# Fitting a minibinder to a bacterial DUF1330 protein

This site on a bacterial DUF1330 domain-containing protein poses a mixed chemical problem. Hydrophobic side chains lie among charged ones and exposed backbone groups, so a binder has to cover greasy surface while replacing the hydrogen bonds that polar atoms lose when water leaves. All structures and effects here are model predictions, plausible but untested by experiment.

Target sequence: MGRMTGSEVRMPGALFMSQETHRYEILIGMRVDDEDGYKRYRAGMTPILESMGGSFRYDMRVSELLKGEATDPFNRLFLMSFPDQATSERFFSDPGYQAVKRAHFVDSVRSYTEIARI

Starting binder, 90 residues: HLLSNSDLYYRFQNKIVRVMNKYRSKYEKASSPEEKERLIREASDEMRAIYREFGPLVDEETREKMRKMLSDLLEAAKRGDFKAANEYFP

Each variant applies several swaps to the running best, initially this starting binder. Swapped residues always belong to the binder.

## 1. Val17→Glu + Lys22→Arg + Arg24→Leu

These helix 1 swaps are expected to reduce affinity, and the variant has no reliable placement. Val17 had rested against target Tyr112, while Arg24 hydrogen-bonded to the backbone of target Val109. Leucine cannot make that bond, and glutamate may be costly to bury beside an aromatic ring.

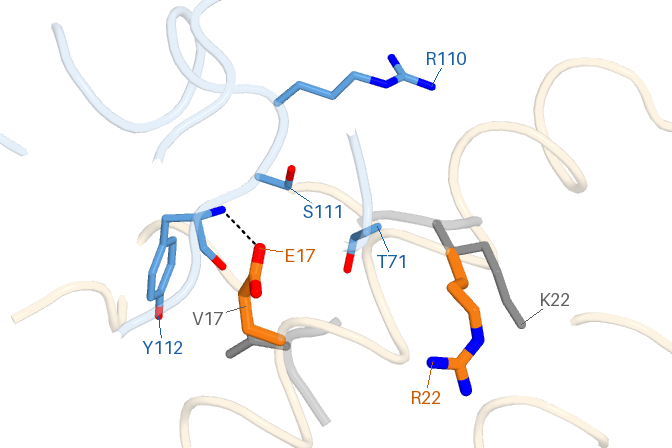
Val17→Glu and Lys22→Arg, with old side chains gray, new ones orange, and target residues, including Thr71 and Tyr112, blue. These views use one predicted model apiece and draw its polar contacts as dashes; some don't hold up in repeat predictions, and the text doesn't count them.

## 2. Asn21→Asp + Lys83→Leu + Tyr88→Ile + Phe89→Leu

The combination is predicted to be very harmful, leaving the binding mode uncertain. Phe89, in the binder's terminal loop, had nestled among target Ile28, Met30, Phe105 and Tyr112, a space leucine probably fills less well. Helix 4 also gives up Lys83's salt bridge to target Asp107.

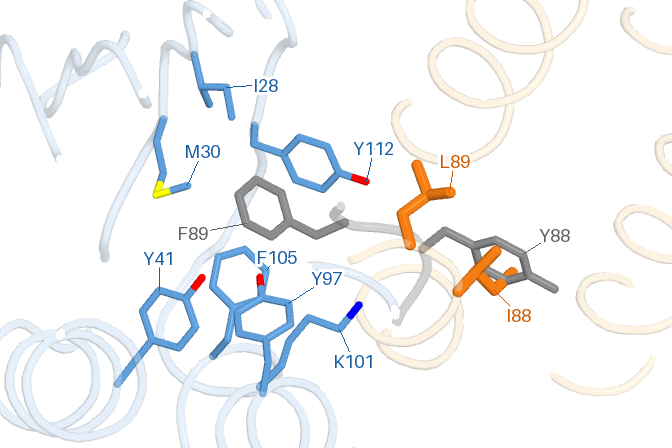
Phe89→Leu and Tyr88→Ile overlaid on the earlier pose, with target Ile28, Met30, Phe105 and Tyr112.

## 3. Asn14→Trp + Arg18→Gln + Glu87→Tyr + Pro90→Trp

Affinity is expected to fall. Asn14 had touched target Glu114, and the terminal Pro90 lay against target Phe92 and Tyr112. Tryptophans may be too bulky there, although without a dependable structure this remains a guess.

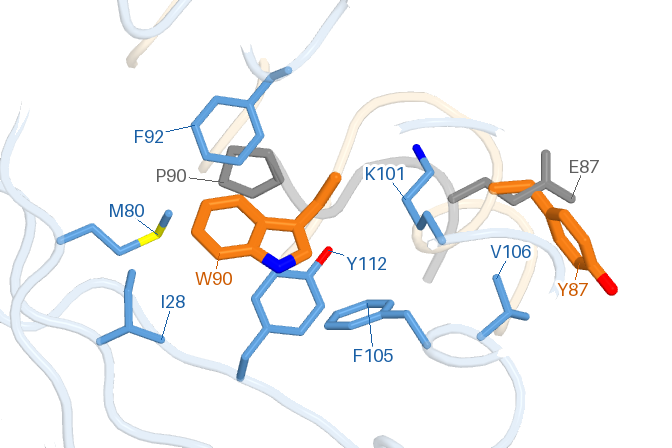
Pro90→Trp and Glu87→Tyr, with target Phe92, Lys101 and Tyr112.

## 4. Ile16→Met + Val17→His + Asn21→Ala

This set is expected to enhance affinity greatly and becomes the running best. His17 keeps valine's contact with target Tyr112, adds target Ser111, and hydrogen-bonds to the Tyr112 backbone. Ala21 sits against target Thr71, whereas asparagine lay on Ser111. Position 16 makes no lasting contact before or after.

Histidine plausibly suits this strand because its ring offers both a flat surface and a hydrogen-bonding nitrogen, but the swaps share the credit. Elsewhere, binder Glu87 gains contact with target Val106, and binder Pro90 loses its backbone bond to target Tyr97.

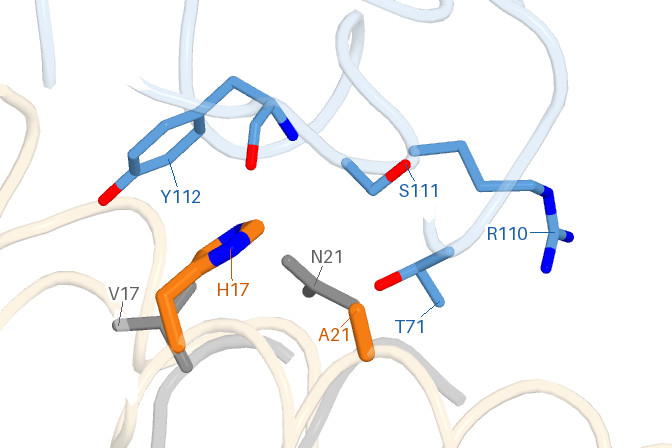
Asn21→Ala and Val17→His, with target Thr71, Ser111 and Tyr112.

## 5. Ala85→Gly + Glu87→Leu + Tyr88→Arg

A large drop in affinity is predicted. Leu87 loses glutamate's backbone bond to target Lys101 and its contact with target Val106, while Arg88 stays peripheral. The binder shifts, gaining some contacts near its N-terminus but breaking His17's bond to target Tyr112. Glycine may contribute by loosening helix 4.

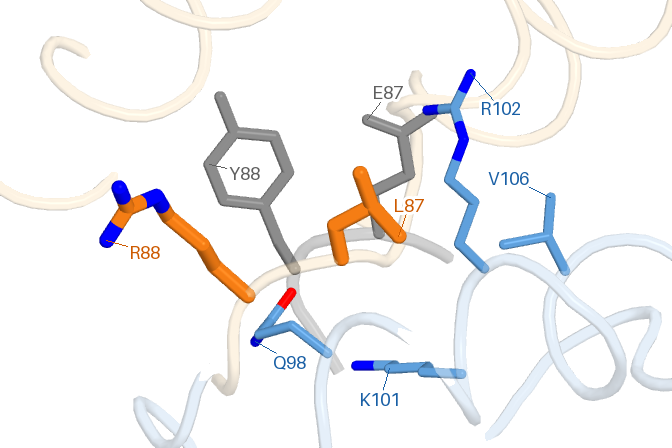
Glu87→Leu and Tyr88→Arg, with target Lys101 and Val106.

## 6. Tyr10→Glu + Asn86→Glu + Glu87→Trp + Tyr88→Leu

These swaps are predicted to be very harmful, and no clear docking emerges. Asn86, in helix 4, had hydrogen-bonded to the backbone of target Val106 and Val109; glutamate is longer and lacks the amide donor. Tyr10, in helix 1, also surrenders the ring that lay against target Arg117.

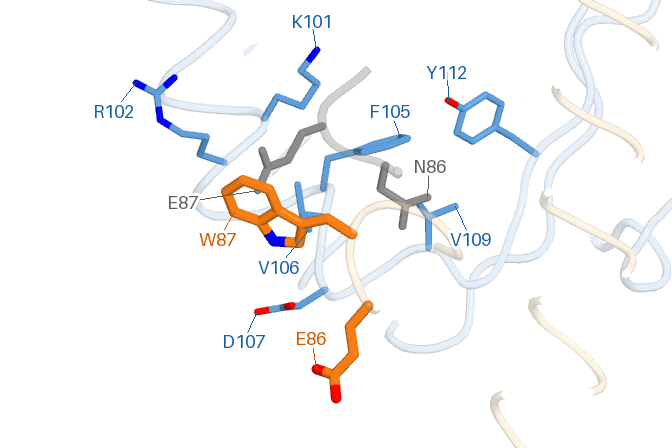
Glu87→Trp and Asn86→Glu overlaid on the earlier pose, with target Lys101, Val106 and Val109.

## 7. Asn14→Ser + Arg48→Glu + Glu61→Lys + Met66→Ala

The variant is predicted to be helpful, and all its swaps join the running best. Ser14 only grazes target Glu114, and the other positions, in helices 2 and 3, have no persistent contact. Elsewhere, binder Ala85 gains a backbone bond to target Tyr112 and binder Phe89 reaches target Phe92, while binder Glu87 leaves target Val106. The swapped residues' own contacts do not explain the gain, which may be indirect.

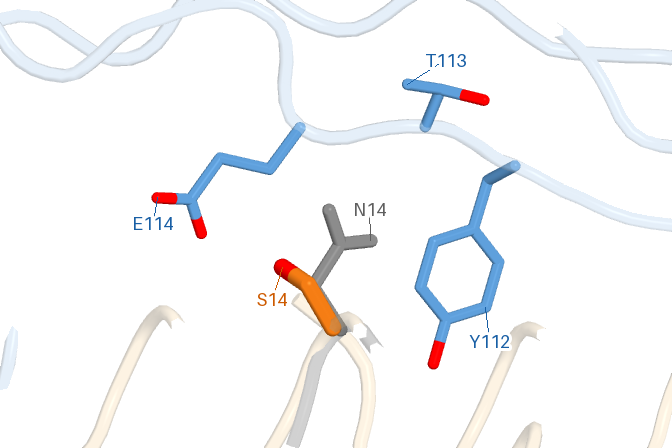
Asn14→Ser, with target Tyr112, Thr113 and Glu114.

## 8. Arg24→Trp + Ser25→Met + Glu28→Ser + Lys83→Leu

Expected affinity falls sharply, with no trustworthy pose. Binder Arg24, Ser25 and Glu28 had engaged target Arg110 through a bond to its backbone, a further hydrogen bond and a salt bridge, respectively. Dismantling this network along with Lys83's bridge to target Asp107 probably leaves those polar groups poorly partnered.

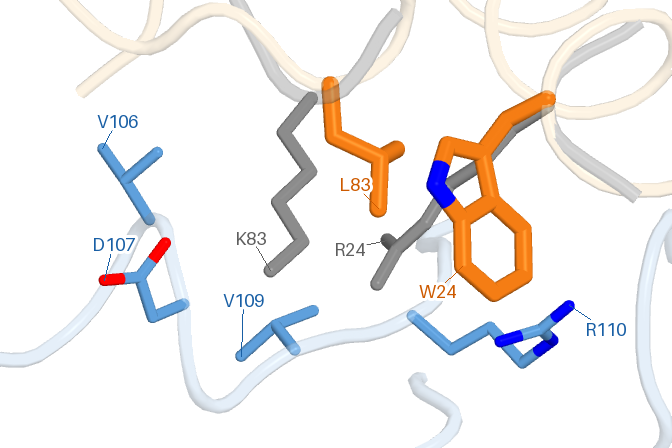
Arg24→Trp and Lys83→Leu overlaid on the earlier pose, with target Asp107 and Arg110.

## 9. Tyr10→Gly + His17→Gln + Glu28→Gln + Phe89→Gln

Together these are expected to reduce affinity severely, and the complex is unresolved. Polar glutamine seems a poor substitute for Phe89 in the target's hydrophobic pocket. Glycine cannot reproduce Tyr10's hydrogen bond to target Glu89, and Gln28 lacks the charge that paired with target Arg110.

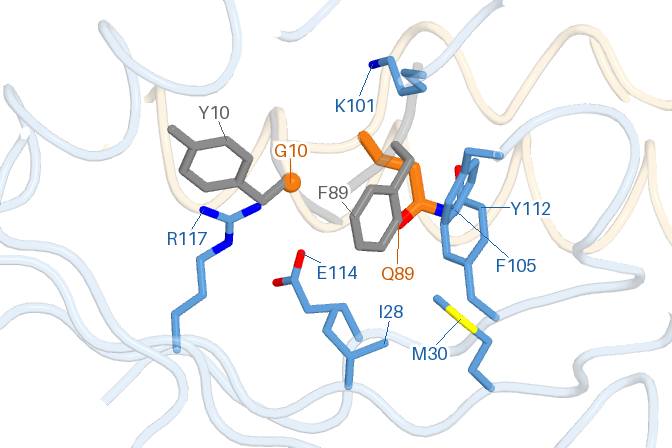
Phe89→Gln and Tyr10→Gly overlaid on the earlier pose, with target Ile28, Phe105 and Arg117.

## 10. Tyr10→Ser + His17→Val + Asn86→Leu + Tyr88→Phe

The predicted effect is strongly harmful. Leu86 touches target Phe105, Val106, Val109 and Tyr112, and Val17 also meets Tyr112, but neither keeps its predecessor's bonding to the target backbone. Ser10 bonds to target Arg117 instead of Glu89. Binder Arg24, Ala85 and Phe89 lose hydrogen bonds too, suggesting that extra greasy contact cannot repay the polar losses.

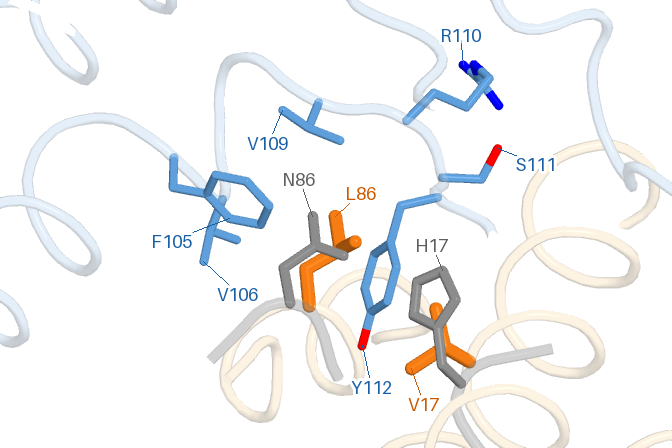
Asn86→Leu and His17→Val, with target Val106, Val109 and Tyr112.

## 11. Ser14→Asp + Asn86→Asp + Phe89→Lys

Much weaker binding is predicted, without a credible placement. Lys89 would bring a charge into the hydrophobic pocket that phenylalanine filled. Asp86 keeps asparagine's shape but cannot donate hydrogen bonds to the target backbone. Either could account for the loss.

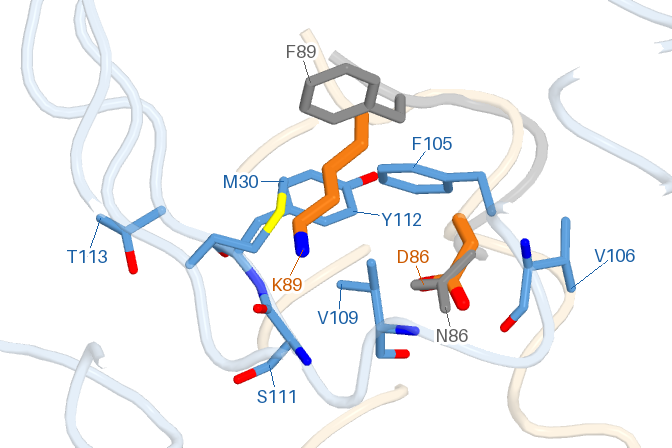
Phe89→Lys and Asn86→Asp overlaid on the earlier pose, with target Met30, Phe105 and Val109.

## 12. Ser6→Asp + Tyr10→Met + Lys22→Val + Phe89→Val

This variant is expected to reduce affinity substantially, and its position is uncertain. Ser6 and Lys22 had only skimmed the target, so suspicion falls on the others. Val89 is probably too short to fill the pocket, and Met10 has no hydroxyl for target Glu89.

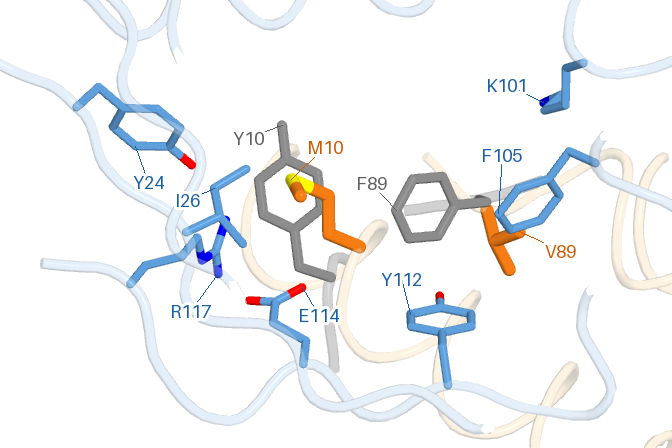
Phe89→Val and Tyr10→Met, with target Phe105, Tyr112 and Arg117.

## 13. Tyr10→Arg + Ala21→Gln + Asn86→Leu + Tyr88→Phe

The swaps are predicted to do considerable harm, with no settled binding mode. Arg10 would place a positive charge where tyrosine met target Arg117, and Gln21 may crowd target Thr71, which alanine touched. Leu86 again lacks the amide that bonded to the target backbone.

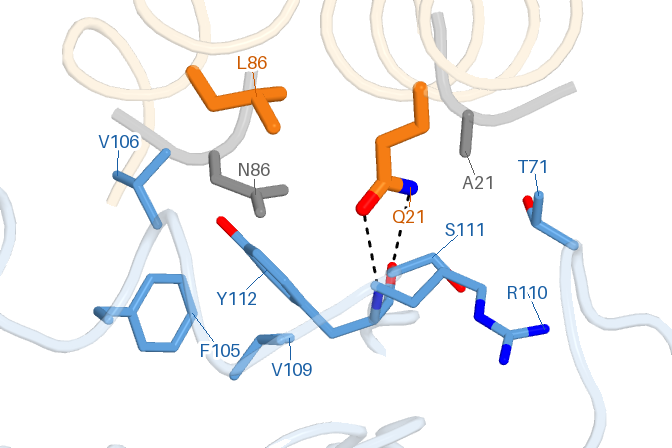
Asn86→Leu and Ala21→Gln, with target Thr71, Val106 and Val109.

## 14. Tyr10→Asp + His17→Met + Glu87→Trp + Tyr88→Thr

Modelled affinity drops steeply, and the new contacts cannot be read reliably. Methionine cannot replace His17's bond to target Tyr112. Asp10 might attract target Arg117, but it loses the aromatic surface and could repel target Glu89, tyrosine's former partner.

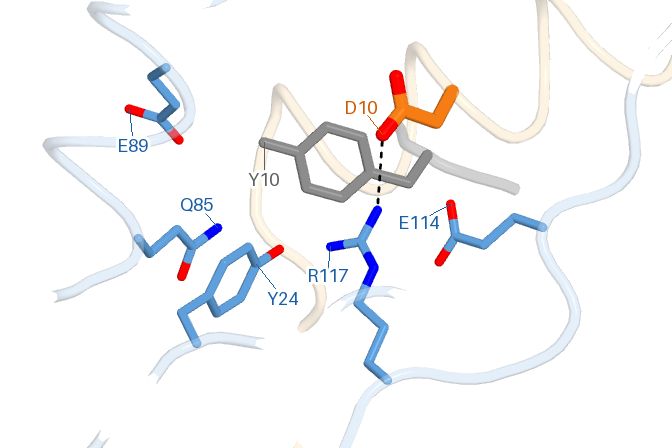
Tyr10→Asp, with target Glu89, Glu114 and Arg117.

## 15. His17→Val + Asn86→Leu + Pro90→Val

This combination is predicted to be harmful. Val90 keeps proline's contact with target Phe92. Val17 and Leu86 still touch the target but forfeit their bonds to its backbone, and binder Ala85 loses its bond to target Tyr112. The penalty is smaller than in variant 10, possibly because binder Tyr10 and Tyr88 remain.

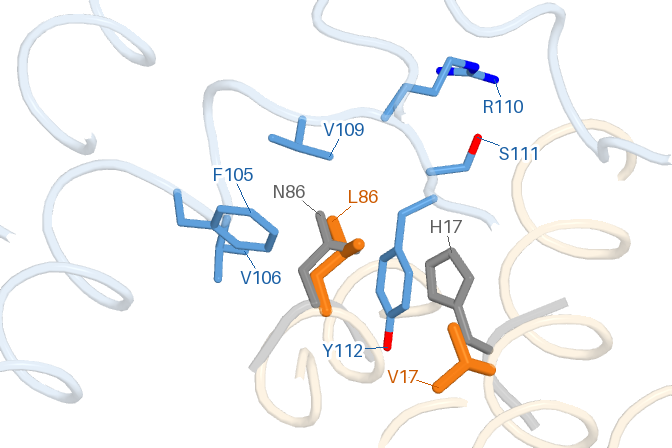
Asn86→Leu and His17→Val, with target Phe105, Val106, Ser111 and Tyr112.

## 16. Arg18→Lys + Lys83→Met + Asn86→Glu + Phe89→Tyr

A major loss of affinity is expected, with no convincing complex. Tyr89 keeps the ring but adds a hydroxyl that the pocket may not accommodate. Its effect cannot be separated from losing Lys83's salt bridge to target Asp107 and Asn86's bonds to the target backbone.

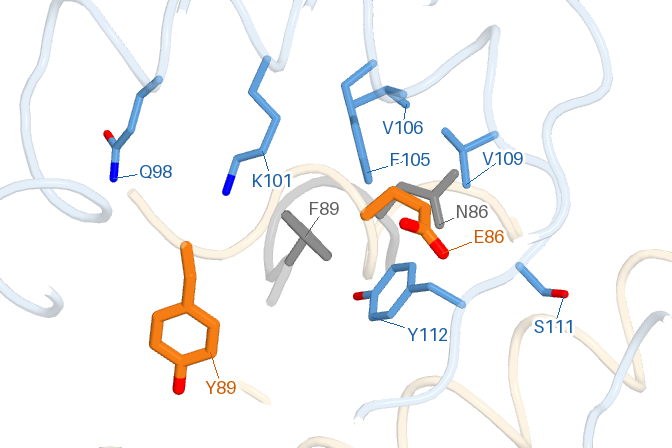
Phe89→Tyr and Asn86→Glu overlaid on the earlier pose, with target Lys101, Phe105 and Val106.

## 17. His17→Val + Arg18→Ala + Ser25→Arg + Ala66→Met

These changes are predicted to be highly harmful, and the docking becomes unreliable. Ser25 had hydrogen-bonded to target Arg110, which arginine would probably repel. Val17 also gives up histidine's bond to target Tyr112, whereas positions 18 and 66 had little or no contact to lose.

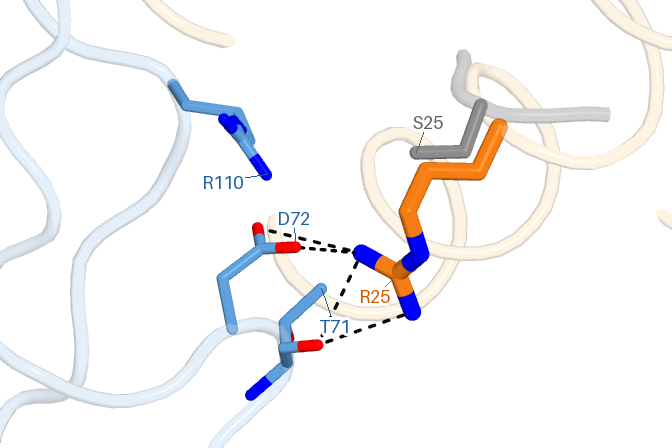
Ser25→Arg, with target Thr71, Asp72 and Arg110.

## 18. Arg18→Tyr + Ala85→Gly + Glu87→Asp

Affinity is expected to suffer greatly, and no firm pose results. Ala85 and Glu87 had bonded through their own backbones to target Tyr112 and Lys101, respectively. Glycine and aspartate keep those atoms but favor helices less, so they may disturb the geometry. Tyr18 might also crowd target Thr71, which arginine only brushed.

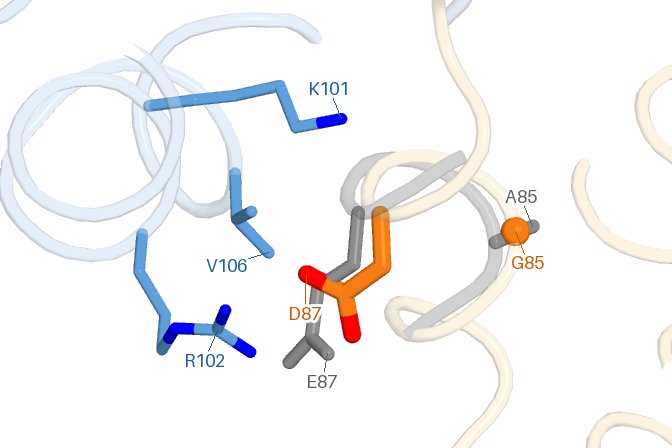
Glu87→Asp and Ala85→Gly, with target Lys101, Arg102 and Val106.

## 19. Arg18→Leu + Arg24→Pro + Glu28→Gln

The set is expected to reduce affinity markedly. Leu18 remains marginal, Pro24 loses arginine's bonds to the backbone of target Val109 and Arg110, and Gln28 loses the salt bridge to Arg110. Proline may also distort helix 1, which could explain why binder Tyr10, Ala21 and Lys83 lose interactions with target Glu89, Thr71 and Asp107, respectively.

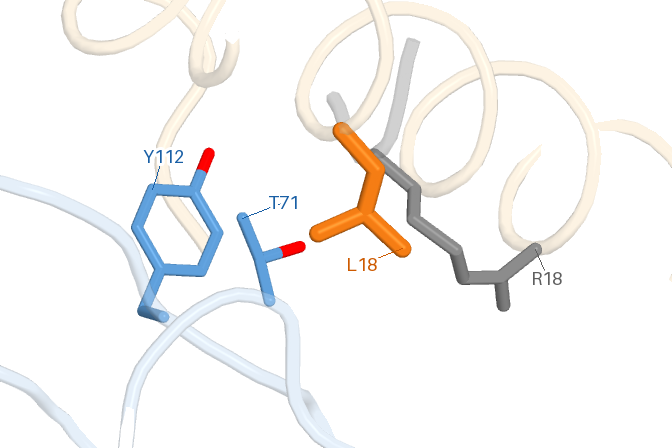
Arg18→Leu, with target Thr71 and Tyr112.

## What this target wants from a binder

The overall best is variant 7, carrying Ile16→Met + Val17→His + Asn21→Ala from variant 4 and its own Asn14→Ser + Arg48→Glu + Glu61→Lys + Met66→Ala. Its interface is modelled confidently, and its predicted affinity is far above the starting binder's.

Final sequence: HLLSNSDLYYRFQSKMHRVMAKYRSKYEKASSPEEKERLIREASDEMEAIYREFGPLVDEKTREKARKMLSDLLEAAKRGDFKAANEYFP

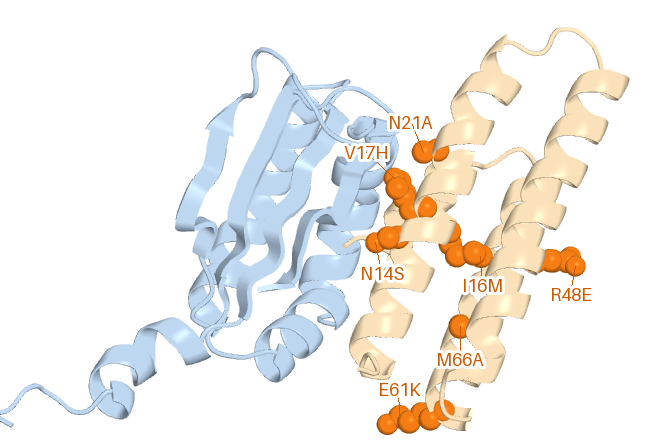
The whole final complex, with the target pale blue, the binder pale orange, and side chains that differ from the start as orange spheres.

The predictions favor a hydrophobic anchor surrounded by well-placed hydrogen bonds, though no swap was tested alone. Binder Phe89 fills the pocket formed by target Ile28, Met30, Phe78, Phe92, Phe105 and Tyr112. Binder His17 and Asn86 combine close contact with bonds to the target backbone, a pairing that aliphatic replacements cannot supply.

Around these, the favored binder has aromatic Tyr10 against target Glu89 and Arg117, small Ala21 beside target Thr71, and positive Lys83 opposite target Asp107. Its polar Arg24 and Ser25 and acidic Glu28 engage target Arg110.

The predictions disfavor combinations that shrink the anchor or make it polar, remove hydrogen bonds to the target backbone, break the salt bridges, or put glycine or proline into the binder's contacting helices.